User: The target is RluF, a dual-specificity RNA pseudouridine synthase from Achromobacter, possibly just one domain of it. The site spans several strands and loops.

Target sequence: MSKPPHTRAAGTLTLPRRAAASRNAPRNTARQDSKPADGSERLAKRVAALQQCSRGDAERYIEGGWVAVDGKTVEEPGFRVAPQQAVALLPGARLEPAQPVTILLHKPAGLYANDEPGSARDLILPENLMPGDRSGLRFLKRMLNGLKLATPLERAASGLLVYTQEYPVMRKLVEDARHVEHEYIAEVAGALGEGDLARLQRGLAWQGRPATPMKVSWQNETHLRFALKTPAPGFIEYVCDTAGLRLLALRRIRIGRLPMAGLAPGLWRYRLGYERF

Starting minibinder: MDQETFDRVMDKLNDLPEWFPGPGEKEHPFTLEQIEQAFREVMGRDATDEELRELYEKTRKYFYQ

Predicted complex (target, then binder):
Amino acid sequence: MSKPPHTRAAGTLTLPRRAAASRNAPRNTARQDSKPADGSERLAKRVAALQQCSRGDAERYIEGGWVAVDGKTVEEPGFRVAPQQAVALLPGARLEPAQPVTILLHKPAGLYANDEPGSARDLILPENLMPGDRSGLRFLKRMLNGLKLATPLERAASGLLVYTQEYPVMRKLVEDARHVEHEYIAEVAGALGEGDLARLQRGLAWQGRPATPMKVSWQNETHLRFALKTPAPGFIEYVCDTAGLRLLALRRIRIGRLPMAGLAPGLWRYRLGYERF
Amino acid sequence: MDQETFDRVMDKLNDLPEWFPGPGEKEHPFTLEQIEQAFREVMGRDATDEELRELYEKTRKYFYQ
């Protein structure tokens, strides 16, 4: 048995720094947490009373996404609740810290792939989770803290992106990128002449990088399939241009051992414990 | 076969040296012998013929769907 459980690699997020600061003010703020004239109180106080637990434990339940106010999950321990609002602990609540995650996203063409607002990262929302998720992980808004894109992709391209909080994944996909094979489907216009495919397979130098062999073959009359060690963005277009082909669309369908499979455009999923790049 | 068993077998198979068929090839990434060995390591027994067929098809679908 090499690694029976991979649950740690696919675990929930660790608490953000902001949440940690909230945890650091429990007892000295008891009078500061007194009810205002409107009768509202901090959610952590209400949860501690309901569960007969410490304020620290109540904050952990809240930050873990286990607490609903009027049926809607609240992750902020300092959220104010009125006396009439319903506060409940969701089934299966646990105090265990969130584990780091790796997220796979099928980027649509036309979006930037980076870590900034306004990019493909904005698609990582609960409503875009692939149906049939069996990771057992709960979505937390706080998990997005510390997620980093490991696998750049051109704006015009579509396909598989990897966002991760896990250092071993970042090491494999970024530091050791020259050892990781990526696979693409390229839609092209034009035709290859005699011997052109074999010439492409031997590789092309580009932007100061030496030629290295790549796997390329026709999937059909208009689509080439490429497999090569982590290419720089733009390289496949350069290869197509050099061969007299016009690249019409590009889609990444595999990174290392991890295929896109049935992950539809615009959707994302958690990496499962057995999955490796 | 239950999902936990499949996941554990895949975990073993994914520890094998990386090999993939070239583009345009639709062969299985693992041999039946590799699948049998991985199952034996996980379950402590030999897989039945039906279990092997199920594993073979599920692994193929995962990579080549």

How do they meet?

Expert: The binder's first helix lies against target R134, Y274 and R276, the following loop reaches past target R257 toward the strands, and its third helix meets target P259. Residues numbered above 65 here are the target's, and the rest are the binder's. All structures and outcomes are computed from models of the interface, not measured.

User: What does F63L do?

Expert: F63L is predicted to bind far worse. In the third helix, F63 rests on target P259, and with leucine the binder cannot be placed reliably. Aromatic rings stack well on proline, which may be what leucine lacks.

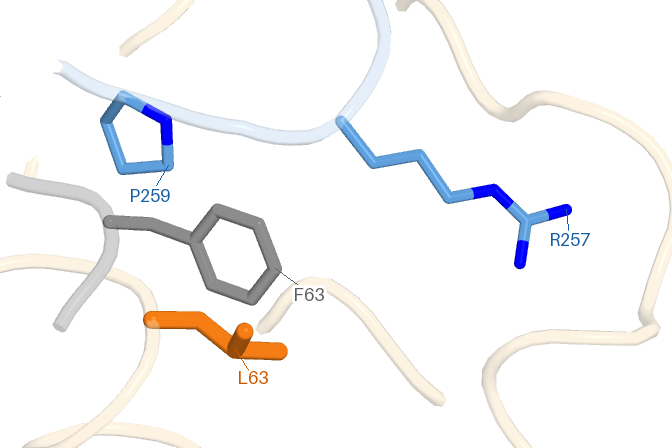
F63L beside target R257 and P259, with the old side chain gray, the new one orange and target residues blue. Only one of the repeated predictions is pictured each time, with dashes for its possible hydrogen bonds; the text follows the consensus of the predictions, so the two can differ.

User: And Q3H?

Expert: Q3H is computed to be favorable and becomes the best design so far. Both side chains lie against target R134 from the first helix, where histidine's flat ring may suit the arginine. Elsewhere, Y62 gains contact with target A261, while F20 leaves target G256.

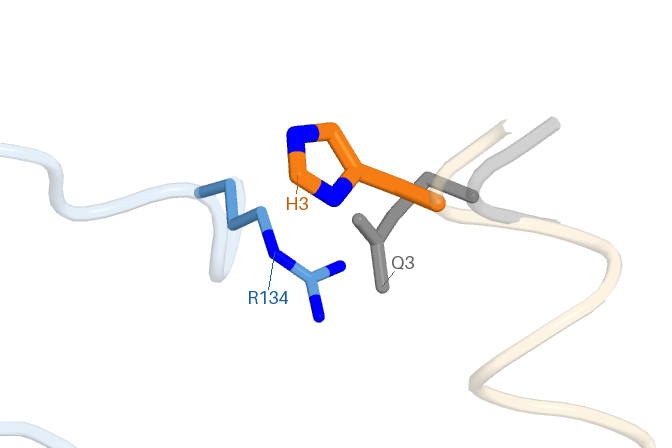
Q3H beside target R134.

User: What about F6V+E18L?

Expert: This pair is predicted to be strongly deleterious. Beforehand, helix residue F6 grazes target Y274 and loop residue E18 leans on target R257. The mutant has no dependable pose, and neither mutation can be blamed alone.

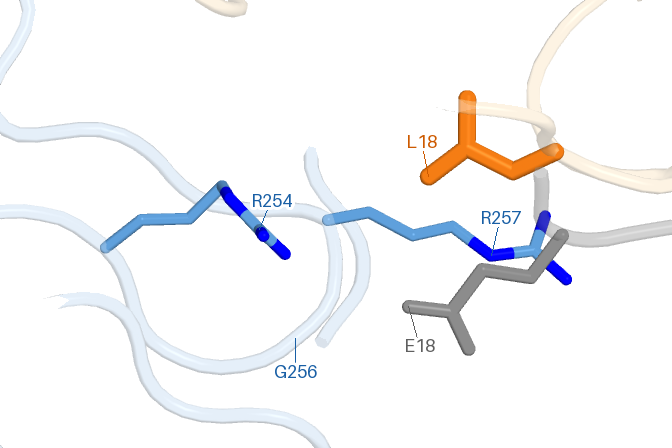
E18L near target R254, G256 and R257, with the mutant laid onto the earlier design's pose.

User: How does H3E fare?

Expert: H3E is predicted to be neutral, so histidine stays. Glutamate keeps the contact with target R134 and adds a salt bridge, without a clear advantage.

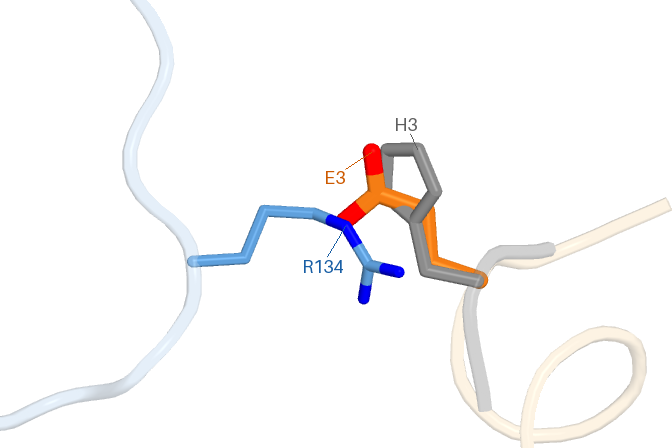
H3E next to target R134.

User: And E18K+F20E in the loop?

Expert: Together they are computed to make little difference and are not kept. K18 lets go of target R257, while E20 trades phenylalanine's packing on target R254 and R257 for a place near the like-charged E181. W19 and P21 take up those arginines, perhaps compensating, though the backbones of L16 and P23 lose hydrogen bonds to the target.

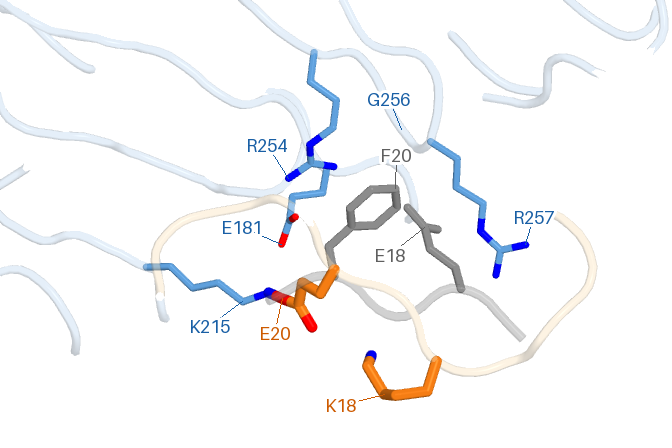
E18K+F20E with target E181, K215, R254, G256 and R257.

User: What happens with F6V+G24L?

Expert: The mutant is predicted to bind far worse. F6 and loop residue G24 only brush target Y274 and S217, respectively, yet replacing them leaves the binder's placement uncertain. Such light contacts don't explain the loss.

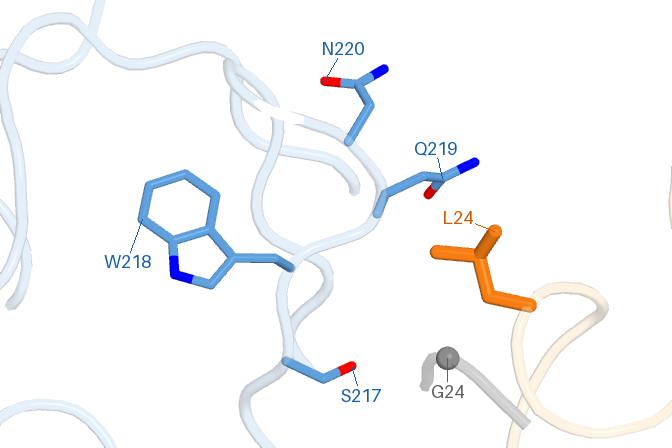
G24L near target S217, W218, Q219 and N220.

User: What about D11S?

Expert: D11S is predicted to be neutral, and aspartate remains. Serine still sits against target Y274 from the first helix, and a hydrogen bond to target R276 seemingly stands in for the salt bridge.

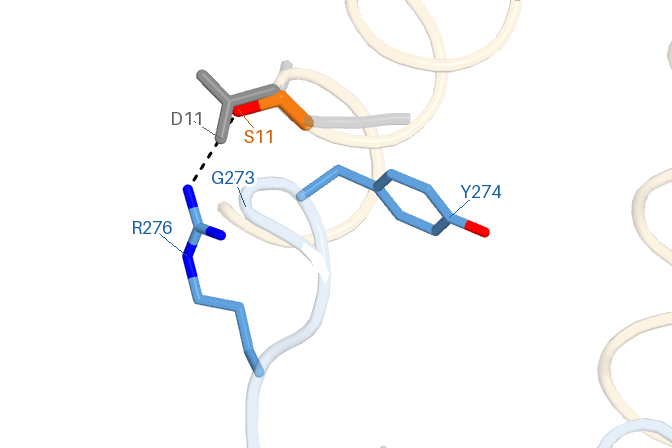
D11S with target G273, Y274 and R276.

User: And F20D+G24L?

Expert: F20D+G24L is predicted to be beneficial and joins Q3H in the best design so far. D20 gives up the ring's contacts with target R254 and R257, which P21 and W19 take over, and forms a salt bridge with target K215 despite nearby E181. L24 finds no consistent partner, E18 leaves target R257, and P23 loses its backbone hydrogen bond to target S217. The new charge pair may help, but the two mutations aren't separated. Since G24L is tolerated here, suspicion for the earlier losses falls on F6V.

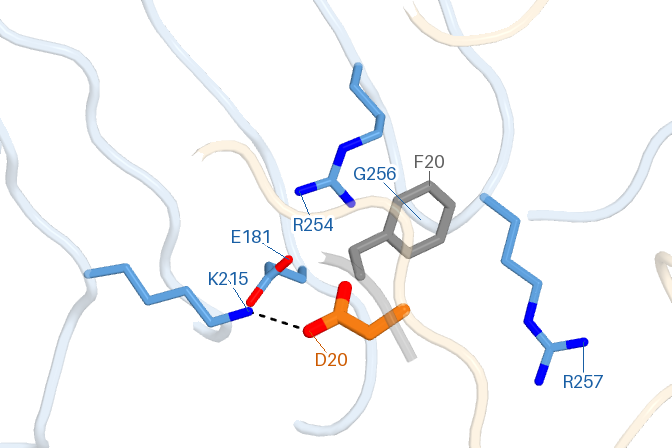
F20D among target E181, K215, R254, G256 and R257.

User: What does D7F do?

Expert: D7F is computed to be unfavorable. This first-helix position still touches target Y274 but loses its salt bridge to target R134, suggesting that the charge is worth more than added bulk.

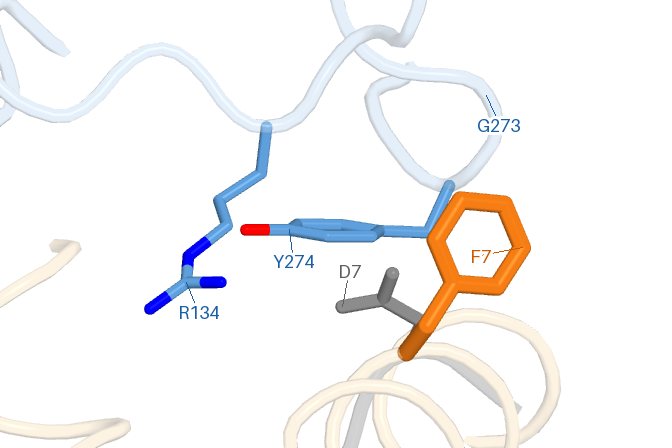
D7F with target R134, G273 and Y274.

User: How about L16I+F63D?

Expert: That combination is predicted to be strongly deleterious. The binder shifts, D63 loses phenylalanine's contact with target P259, and Y62 comes off target P259 and Y274. I16 gains a backbone hydrogen bond to target R257, which L16 only skims, and the loop gains contacts with target E183 and K215. These apparently cannot replace the third helix's packing, a reading consistent with F63L.

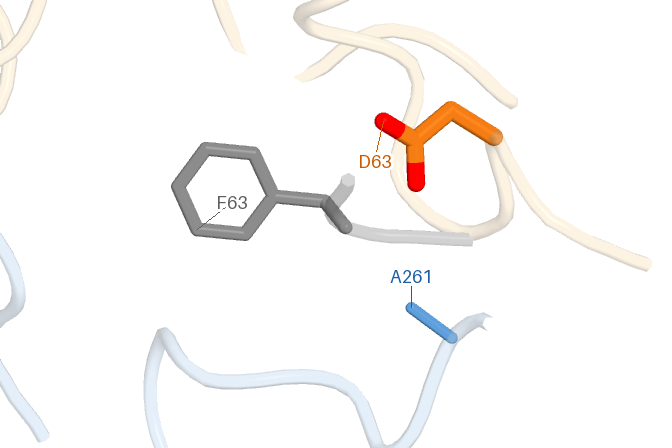
F63D near target A261, with the old binder laid onto the new pose.

User: And K26P+Y62F?

Expert: K26P+Y62F is computed to be highly unfavorable, with no trustworthy pose. Y62 lies against target P259, A261, Y274 and E275 and hydrogen-bonds to E275, whereas K26 has no lasting target contact. Removing the hydroxyl could be responsible, as could constraining the loop with proline.

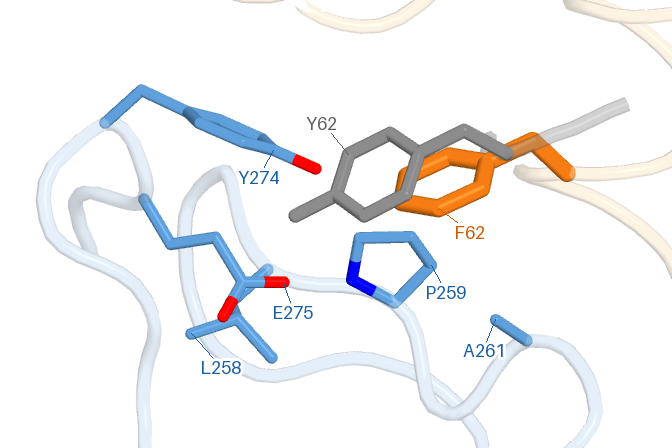
Y62F among target L258, P259, A261, Y274 and E275.

User: What about P23D?

Expert: With P23D, the design is predicted to bind better, so it is carried forward. Proline's packing on target R225 gives way to a glancing contact with target K215. The gains are in its neighbors: P21 reaches target R257, G22's backbone hydrogen-bonds to K215, and L24 settles against that lysine too. Replacing proline may let the loop fit more closely.

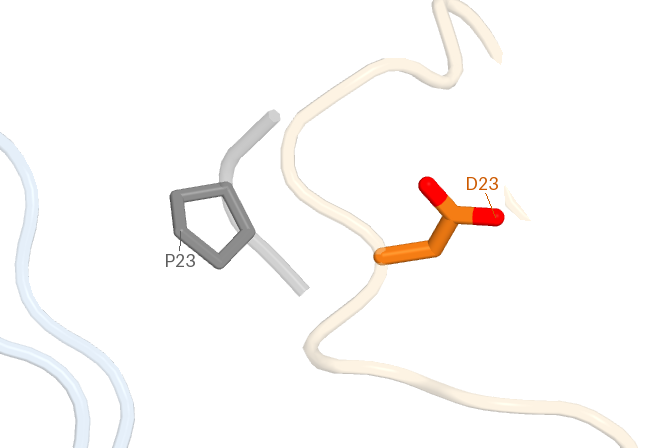
P23D with the old binder laid onto the new pose and no target residue close enough to draw.

User: How does D20N compare?

Expert: D20N is predicted to bind far worse. Asparagine is similar in size but uncharged, so it loses the salt bridge and only grazes target E181, K215 and R254. Aspartate's attraction to K215 probably outweighs any repulsion from E181.

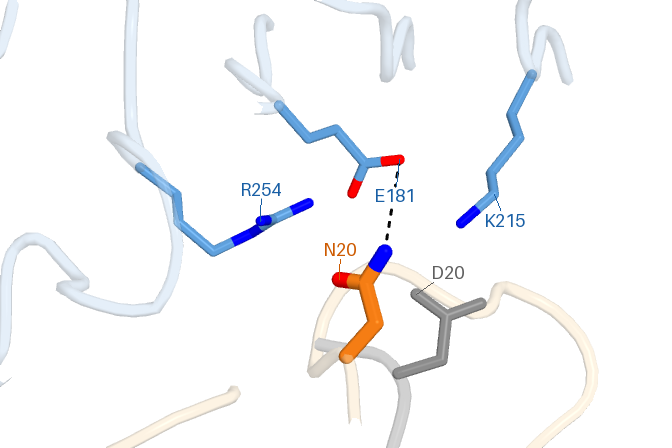
D20N beside target E181, K215 and R254.

User: And D23W?

Expert: D23W is predicted to be deleterious. Where aspartate hardly reaches the target, tryptophan spreads across its strands, including E183, K215 and R225, and hydrogen-bonds to S217. However, D20 loses its salt bridge and P21 leaves target R257, which may cost more than the new packing returns.

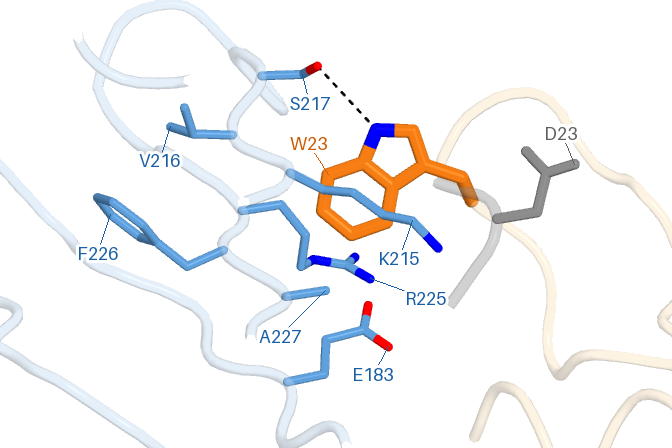
D23W against target residues including E183, K215, S217 and R225.

User: What does D11E do?

Expert: D11E is predicted to be neutral and is not adopted. The longer acid keeps both the packing on target Y274 and the salt bridge to target R276.

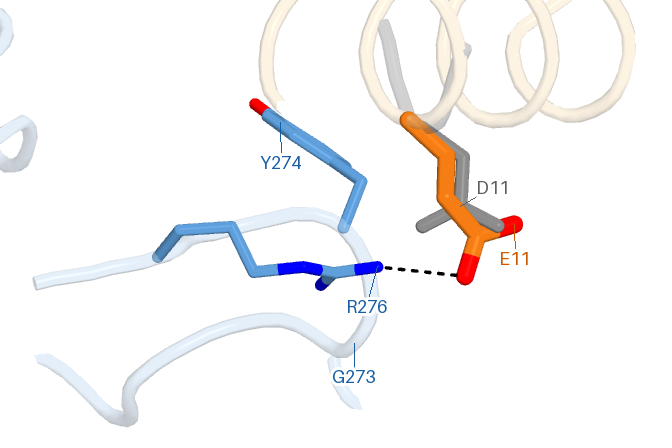
D11E beside target G273, Y274 and R276.

User: And M10A+L24F?

Expert: This mutant is computed to be very unfavorable. A10 still touches target Y274 from the first helix, and F24 adds target F226 and A227 to leucine's contacts with K215, V216 and R225. Q65 loses a backbone hydrogen bond with target G262. Alanine may cover Y274 too thinly, or phenylalanine may strain the loop's fit, but neither mutation is tested alone.

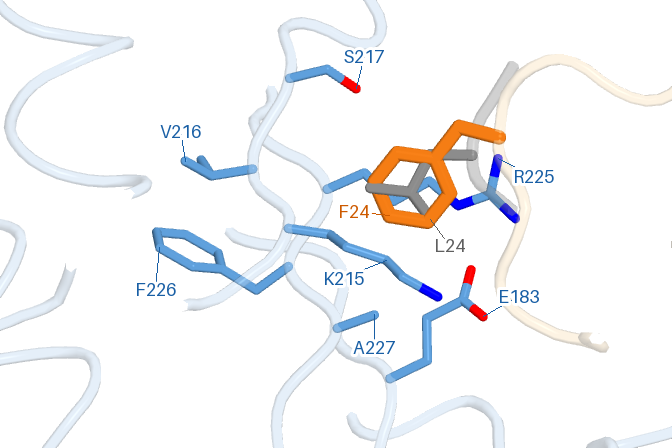
L24F against target residues including K215, V216, R225, F226 and A227.

User: Which design is best overall?

Expert: Q3H+F20D+P23D+G24L, which has a confidently modelled interface and is predicted to bind far better than the start.

Final sequence: MDHETFDRVMDKLNDLPEWDPGDLEKEHPFTLEQIEQAFREVMGRDATDEELRELYEKTRKYFYQ

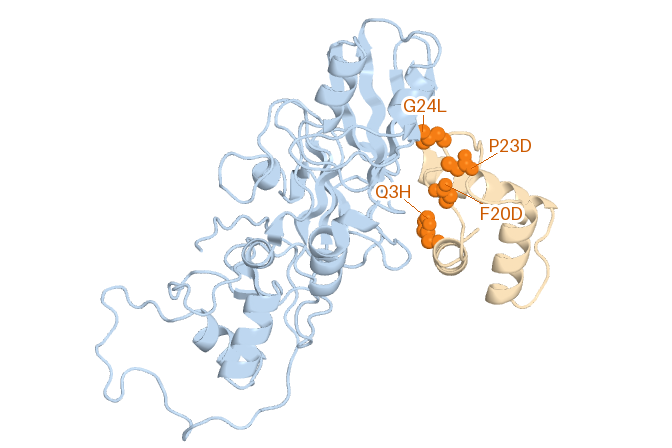
The final complex, with the target pale blue, the binder pale orange and side chains that differ from the start as orange spheres.

User: What does this target want from a binder?

Expert: The predictions favor acids facing the target's basic residues: D7 at R134, D15 at R257 and R276, and especially D20 at K215. They also favor keeping aromatic Y62 and F63 around target P259, with Y62 hydrogen-bonding to target E275. Position 3 does well with histidine or glutamate, and position 11 accepts aspartate, glutamate or serine, each able to bond to target R276. At position 23, aspartate is preferred to proline or tryptophan, apparently because of how the neighboring residues settle.

They argue against removing the charge at 7 or 20, losing the ring at 63, or adding loop bulk at the expense of D20's salt bridge. F6V, M10A and Y62F also warrant caution, although each appears only alongside another mutation.